The starting design is an antibody Fv modelled against a CRM domain-containing protein from the FCB group of bacteria. It sits across a helix and a nearby acidic loop, with VH making most of the contacts.

Target sequence: MSDLTSKQRAHLRGLAHPLKPTVHIGKEGVTDAAVDNLLETLAGSELVKVRVLEAAPQSAKATAHALAAKVADAVVIQVMGRNVTLYRPDPDEPEIRLPR

Starting design: VH: EVKLHQSGAELVNPGASVKISCKAPGYTISSNSIEWVKQRPGHGLEWIGEIIPYIGKTNYNEKFKDKATFTADTSSNTAYMQLSSLTSDDSAVYYCAKRNARYWGQGTTVTVSS VL: DIELTQSPSSMYASLGERVTITCKASQDISGIFNWFQQKPGKSPKTLIYHTSQLADGVPSRFSGSGSGQDYSLIISSLEFEDMGIYYCLQKGIGSATFGGGTKLELK

Co-folded model of the target and the binder:
């Protein structure tokens, strides 16, 4: 598990900026069902934006860390307001090219 | 380089079934979805559906829900699509693909005899 | 489900011409939008993924753009090797749709 450089994180934030949230965390928080939904989305995309609804029991930052802890190799790239961006590269053939 | 390798061409009788394989040598199939696509001669591409082996989930285009069945064997790193109750409308090239159809297999031609 | 209307269905163009192919969705796309090229007898090849990202080995004359319901593939200066059929794809959670295709032929 390699740490991302500041340049690489900035690149990923730029790519994530236009993304719409595809995973929502509501009043039940980070459930097994929410983790499964995140895993399904990550099977199709290396970057995923998560929306933490006002009803959620934890902050967006706490929710981001809870999700990353439950999904192997997922990295929190950004927490901005109620939006969380997670990155998980394909271990065999990374889709997103990271700058050096 | 990502390569998906499909089983060979099939000539089958109406009413029979066929099972097409899709192998992803050099990595596990559980990392990504494996998708299936149909192309009849002179026609465009149709998405049949996908299997996501890691969470044990399949998603089917409603048009193919009663026609296609997806399975995966992680020990052999192989995904399968079975087509049942074959008719002439099922004669087509079938592709497997991964990562939102970014990478494609070479295709498997299925011909249903008349 | 989302329908994709791809235009034109076929076209002739000259070498060096700027070519634009469009896909219009029946509703806003919040998921994946990709473009593919298919040569006769070959499997499709990905050109653009995530709306605007160029796939490995694809010439820089190809570009993609779009948002909401309107998406475009642009070839800035057509080359002989660009002849073939082009398809768009949208993919959401659990569903996906291809456009009808655009056959591009040399004039």
């Amino acid at each position: 598990m390699s740490d991302l450089t500041s340049k690489q994180r900035a690149h990923l934030r730029g790519l994530a900026h236009p993304l719409k949230p595809t995973v929502h965390i509501g009043k039940e928080g980070v459930t097994d069902a929410a983790v499964d939904n995140l895993l399904e989305t990550l099977a199709g995309s290396e970057l995923v934006k998560v929306r933490v609804l006002e009803a959620a029991p934890q902050s967006a930052k706490a929710t981001a860390h809870a999700l990353a802890a439950k999904v192997a190799d997922a990295v929190v790239i950004q927490v901005m307001g109620r939006n969380v961006t997670l990155y998980r590269p394909d271990p065999d053939e990374p889709e997103i090219r990271l700058p050096r | 380089e990502v390569k998906l390798h499909q089983s060979g061409a099939e000539l089958v009788n109406p009413g029979a079934s066929v099972k097409i394989s899709c192998k992803a040598p050099g990595y596990t199939i559980s990392s990504n979805s494996i998708e299936w696509v149909k192309q009849r001669p002179g026609h465009g591409l149709e998405w049949i559906g996908e299997i996501i082996p890691y969470i044990g989930k399949t998603n089917y285009n409603e048009k193919f829900k009663d026609k296609a069945t997806f399975t995966a064997d992680t020990s052999s790193n192989t995904a399968y699509m079975q087509l049942s109750s074959l008719t002439s409308d099922d004669s087509a090239v079938y592709y497997c693909a991964k990562r939102n159809a970014r990478y494609w297999g070479q295709g498997t031609t299925v011909t249903v005899s008349s | 489900d989302i329908e994709l209307t791809q235009s034109p269905s076929s076209m002739y163009a000259s070498l060096g011409e700027r070519v634009t192919i469009t896909c219009k969705a029946s509703q806003d796309i919040s998921g994946i939008f990709n473009w593919f090229q298919q040569k006769p007898g070959k499997s499709p090849k990905t050109l653009i993924y995530h709306t605007s990202q160029l796939a490995d080995g694809v010439p820089s004359r190809f570009s993609g753009s779009g948002s909401g319901q309107d998406y475009s593939l642009i070839i800035s200066s057509l080359e002989f090797e660009d002849m073939g059929i082009y398809y768009c794809l949208q993919k959401g959670i659990g569903s996906a749709t291809f456009g009808g295709g655009t056959k591009l032929e040399l004039k």

Numbering runs sequentially along each chain. Binder residues are labelled VH or VL, and unlabelled residues are the target's. CDR-H2 rests on the helix at Leu39 and Glu40, while CDR-H3 and CDR-L2 reach the loop around Asp90 and Glu95. Every structure and outcome here comes from computational prediction, and none has been confirmed by experiment.

The first mutant combines VH S31Y, S33F and R102K with VL S30D. VH Ser31 only grazes Arg88, Pro91 and Asp92, VH Ser33 grazes Ala43, and VL Ser30 grazes Lys20 and Thr22. VH Arg102 forms a salt bridge with Glu95.

Together, these mutations improve predicted affinity, and the mutant becomes the running best. In a shifted pose, VH Tyr31 hydrogen-bonds to Asp73 and packs against Arg88 and Pro91. VH Phe33 covers Glu40, Ala43 and Gly44, with a backbone hydrogen bond to Ala43. VH Lys102 loses the salt bridge, and VL Asp30 makes no lasting contact. The rings plausibly fill space the serines left empty, though no mutation is tested alone.

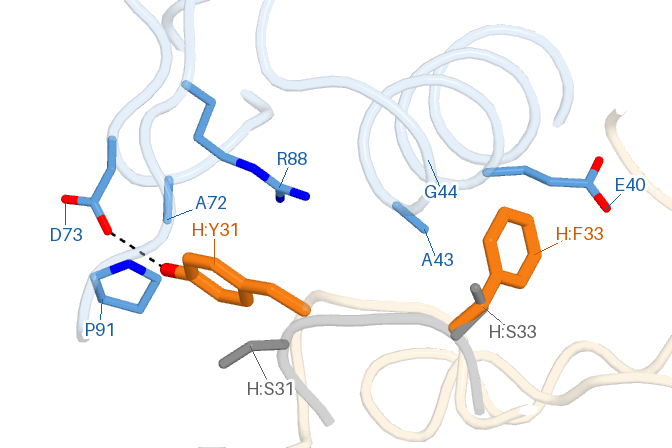
VH S31Y and S33F near Glu40, Ala43, Asp73 and Arg88, with old side chains gray, new ones orange and target residues blue. Each close-up shows one of several predicted models, with close polar atoms joined by dashes; the text counts only contacts that most of the models share.

Next come VH N100D and VL Y49L. VH Asn100 hydrogen-bonds to the backbone of Gly44, and VL Tyr49 lies against Glu95.

With this pair, engagement will likely be badly impaired. The model cannot place the complex with confidence. Aspartate lacks asparagine's hydrogen-bond donor and brings negative charge to an acidic surface, which may contribute.

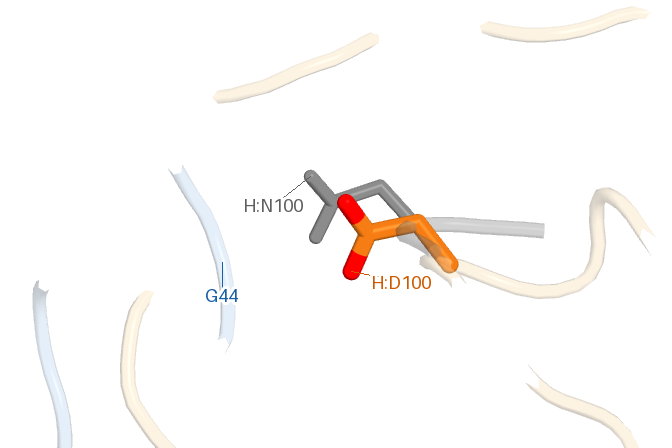
VH N100D beside Gly44.

VH N100S and VL Y49S put serine at the same two contacts with Gly44 and Glu95.

Predicted binding moves downward. Neither serine holds a contact, and VL Ile93 loses its packing on Thr41. Serine is probably too short to do either job.

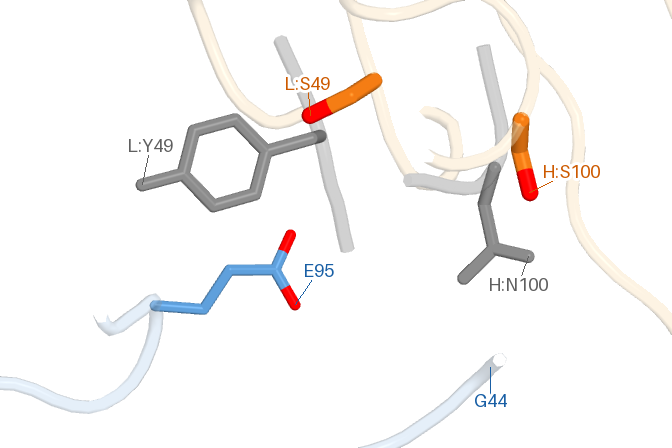
VL Y49S and VH N100S with Gly44 and Glu95.

The next mutant carries VH Y27D, Y54F and R99E, plus VL D56P. VH Tyr27 packs on Asp92 and VH Tyr54 on Leu39. VH Arg99 pairs with Asp90 and bonds to the Glu93 backbone, while VL Asp56 pairs with Arg97.

Versus the running best, this is probably a much weaker binder. No reliable pose emerges. Two new carboxylates facing the acidic loop are the obvious suspects, but the four mutations cannot be separated.

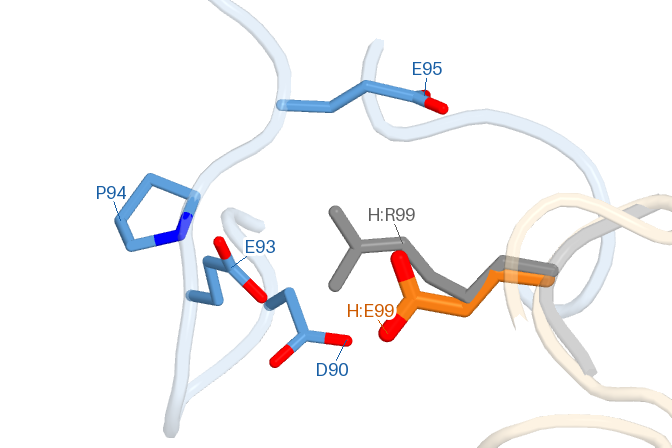
VH R99E overlaid on the earlier pose, near Asp90, Glu93 and Glu95.

VH N32M and VL H50V alter lightly engaged positions. VH Asn32 brushes Ala43 and Asp90, and VL His50 has no steady contact in the running best.

The modelled interface is plausibly far less stable, and the placement becomes uncertain. The old contacts do not explain so large a drop.

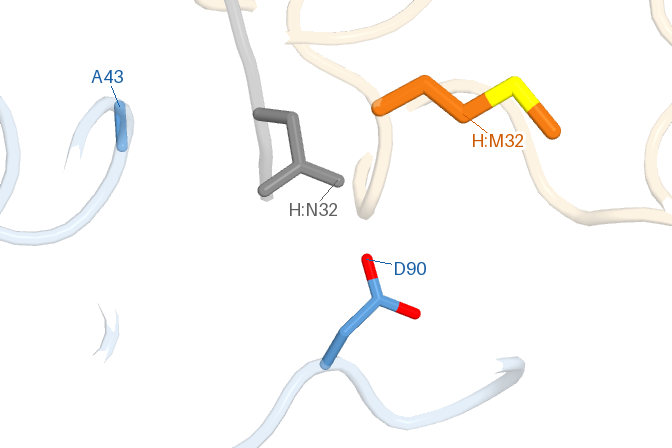
VH N32M overlaid on the earlier pose, near Ala43 and Asp90.

VH F33L and N100K replace the ring covering Glu40, Ala43 and Gly44 and the amide bonded to Gly44.

These mutations severely compromise predicted affinity, leaving no trustworthy pose. Even a positive charge fails to help in this pairing, so VH position 100 may depend on asparagine's particular size and geometry. The lost ring could matter as much.

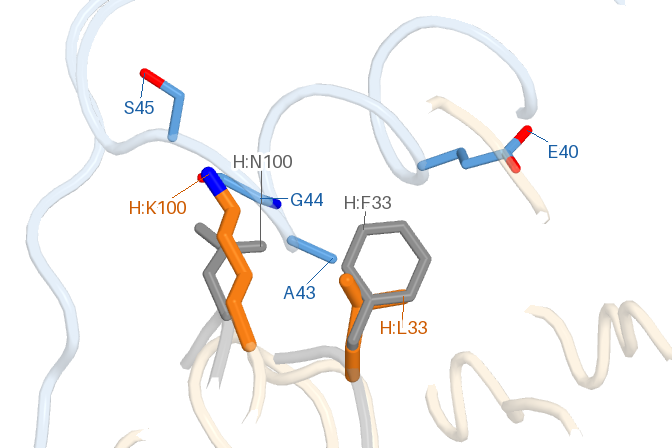
VH F33L and N100K near Glu40, Ala43, Gly44 and Ser45.

In CDR-H2, VH Y54R and T58A change the tyrosine resting on Leu39 and a threonine with no regular target contact.

Engagement will likely be enhanced, and both mutations join the running best. VH Arg54 still packs on Leu39, although it sits near the like-charged Arg88, and VH Ala58 stays clear of the target. Elsewhere, VH Asn32 gains a hydrogen bond to Asp90, VH Tyr31 gains a backbone bond to Arg88, and VH Ile55 reaches Asp36. The benefit may come from this resettling of the loops.

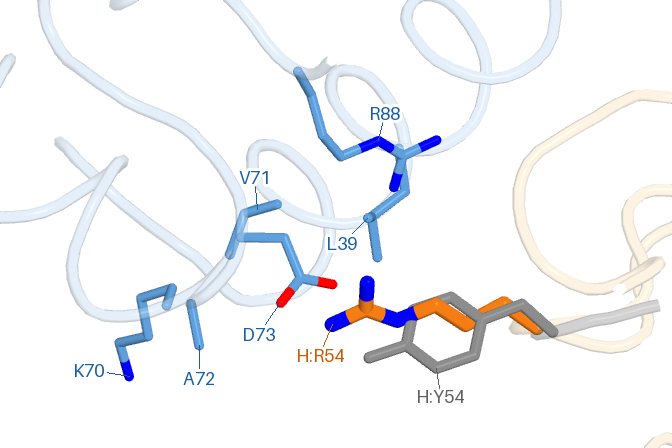
VH Y54R near Leu39, Asp73 and Arg88.

VH G26A and K57M follow. VH Gly26 skims Asp92, and VH Lys57 packs against Glu40 and forms a salt bridge with it.

Predicted binding falls sharply. VH Met57 packs on Asp36 and Glu40 but cannot pair with their charges. VH Ala26 makes no steady contact, and CDR-H1 loses its hold on Asp92 and its hydrogen bond to Asp73. Either the missing charge or the disturbed loop could be responsible.

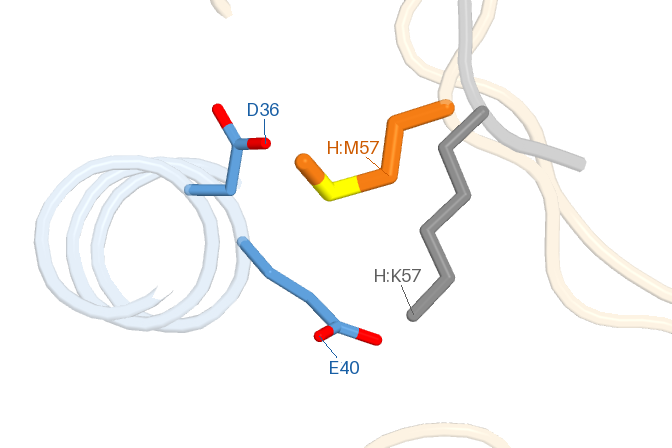
VH K57M beside Asp36 and Glu40.

VH Y27T and Y31K exchange two CDR-H1 tyrosines. The first packs on Asp92, and the second bonds to Asp73 while lying against Arg88 and Pro91.

This variant is probably a weaker binder than the running best. VH Thr27 still touches Asp92, and VH Lys31 makes a salt bridge with Asp73, but the packing on Pro91 disappears. A new charge pair apparently does not make up for the lost aromatic surface.

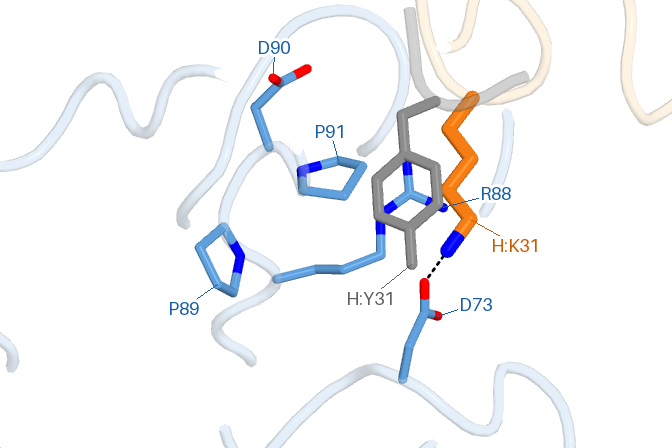
VH Y31K near Asp73, Arg88 and Pro91.

VH F33L returns, now with VH R99N. VH Phe33 lies on the helix, and VH Arg99 engages Asp90, Glu93 and Glu95.

The predicted interface is much less stable. VH Leu33 keeps Ala43 and Gly44 but loses Glu40 and the backbone bond. VH Asn99 retains only a hydrogen bond to Asp90. Both parts of the site are weakened, plausibly because the replacements lack the ring's breadth and arginine's reach and charge.

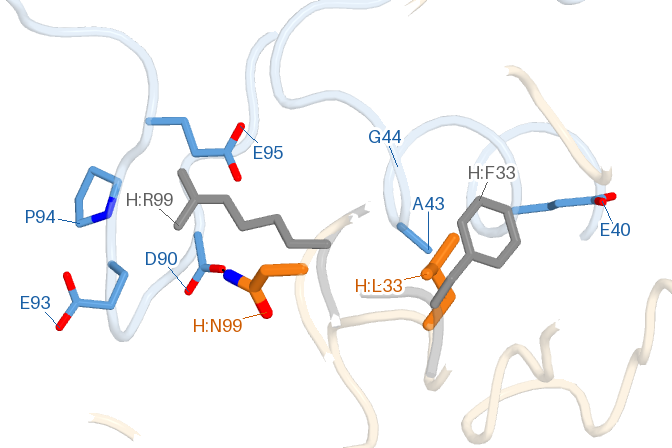
VH R99N and F33L with Glu40, Ala43, Asp90 and Glu95.

VH I52Y and N59D both lie beside Glu40. VH Ile52 packs against it and Ala43, and VH Asn59 hydrogen-bonds to it.

The pair gives a greatly compromised predicted affinity, and the model finds no convincing arrangement. Tyrosine may crowd the helix, while aspartate would put a like charge where Glu40 had a donor.

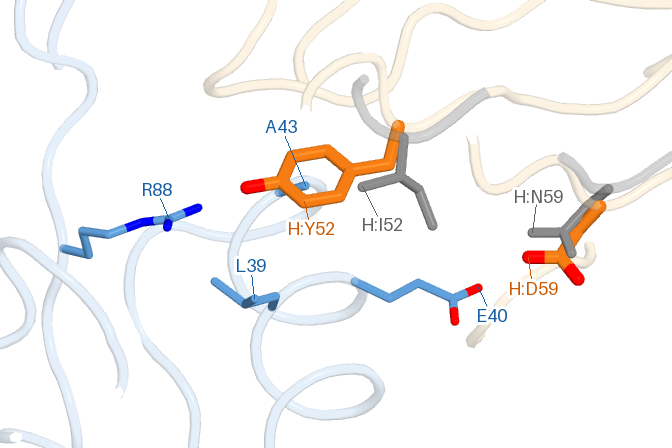
VH I52Y and N59D near Leu39, Glu40 and Ala43.

Next are VH Y31W and VL Y49R. VH Tyr31 sits among Asp73, Arg88 and Pro91, while VL Tyr49 now only brushes Glu95.

Engagement is expected to suffer heavily, and the pose is unresolved. Tryptophan is bulkier and lacks the hydroxyl suited to Asp73, although the arginine could also be at fault.

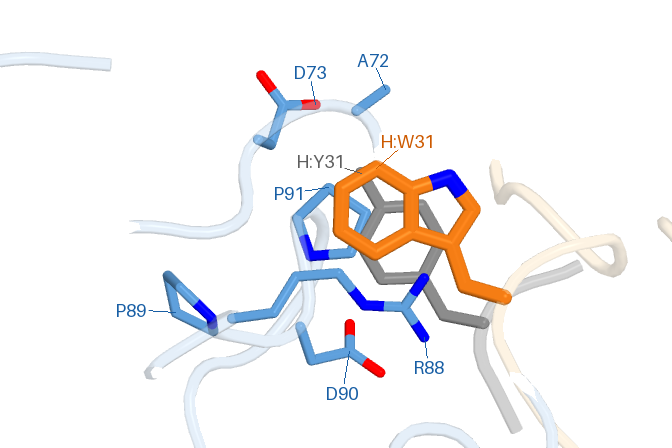
VH Y31W near Asp73, Arg88 and Pro91.

VH N32T and R54E replace the asparagine bonded to Asp90 and the arginine lying on Leu39 near Arg88.

Predicted binding moves upward, making this the running best. VH Glu54 keeps the Leu39 packing and forms a salt bridge with Arg88. VH Thr32 only grazes Ala43 and Asp90, and VH Tyr31 loses its backbone bond to Arg88. Turning repulsion into attraction is the likeliest explanation, though it is not isolated.

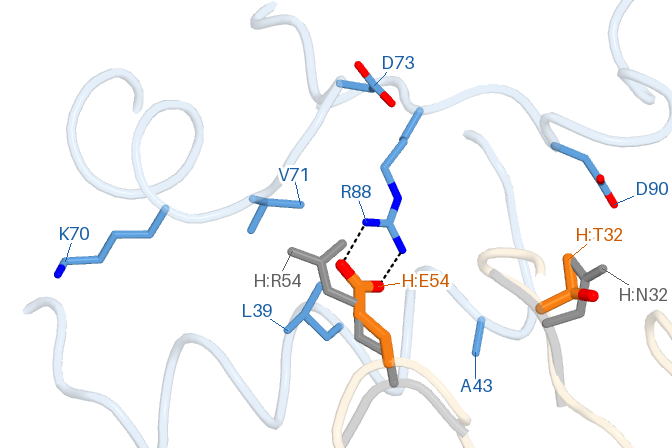
VH R54E and N32T with Leu39, Ala43, Arg88 and Asp90.

VL Y49W and I93L are conservative swaps. VL Tyr49 packs on Glu95, and VL Ile93 on Glu40 and Thr41.

Against the running best, this is probably the weaker binder. VL Trp49 keeps Glu95, but VL Leu93 loses Thr41, and VH Phe33 loses its backbone bond to Ala43. Isoleucine's branching may fit the helix better.

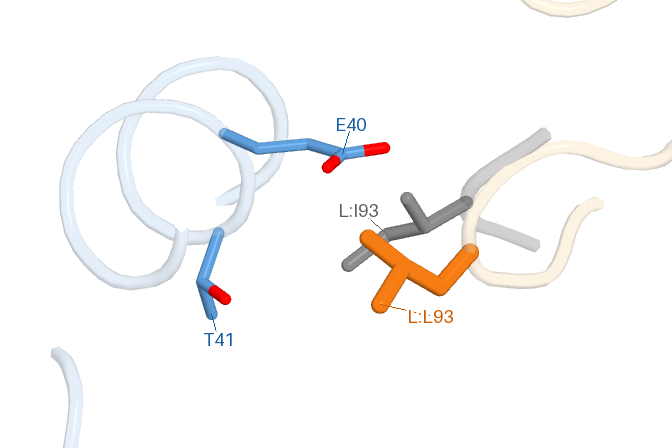
VL I93L beside Glu40 and Thr41.

VH S30L and R99D change a serine with no steady contact and the arginine that now forms salt bridges with Asp90 and Glu95.

The interface is predicted to be far less stable, with no dependable pose. Aspartate would probably repel the residues that arginine attracts, consistent with the other losses involving this position.

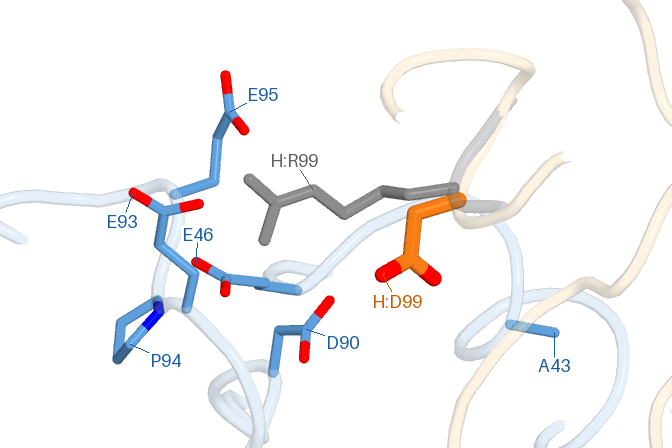
VH R99D overlaid on the earlier pose, near Asp90, Glu93 and Glu95.

The overall best design carries VH S31Y, N32T, S33F, Y54E, T58A and R102K, with VL S30D. It is predicted to bind far better than the start, through a confidently modelled interface.

Final design: VH: EVKLHQSGAELVNPGASVKISCKAPGYTISYTFIEWVKQRPGHGLEWIGEIIPEIGKANYNEKFKDKATFTADTSSNTAYMQLSSLTSDDSAVYYCAKRNAKYWGQGTTVTVSS VL: DIELTQSPSSMYASLGERVTITCKASQDIDGIFNWFQQKPGKSPKTLIYHTSQLADGVPSRFSGSGSGQDYSLIISSLEFEDMGIYYCLQKGIGSATFGGGTKLELK

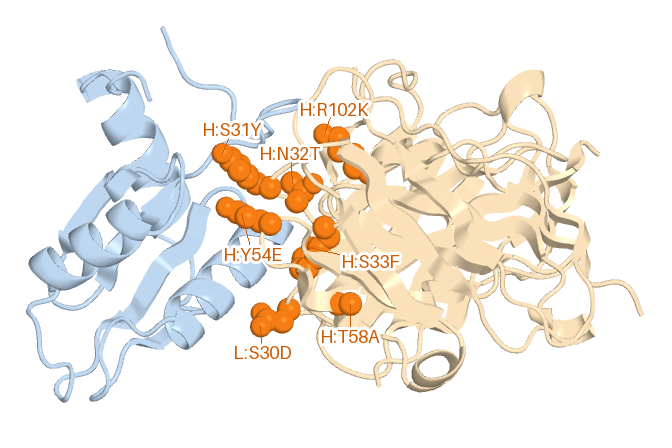
The final complex, with the target pale blue, the binder pale orange and changed side chains as orange spheres.

The predictions favor a binder that covers the helix and answers the acidic loop with positive charge, though these preferences all come from combined mutations. On the helix, they favor phenylalanine at VH 33 and isoleucines at VH 52, VH 55 and VL 93. Glu40 suits VH Lys57 and Asn59, and the Gly44 backbone suits VH Asn100. Along the loop, VH Lys98 and Arg99 supply the charge, with tyrosines packing at VH 27 and VL 49. Around Arg88, the preferred residues are tyrosine at VH 31, which also reaches Asp73, and glutamate at VH 54, which keeps the packing on Leu39.

The changes to avoid are new carboxylates facing Glu40 or the acidic loop, removal of the charge at VH 57 or VH 99, and replacement of the well-seated rings or VH Asn100.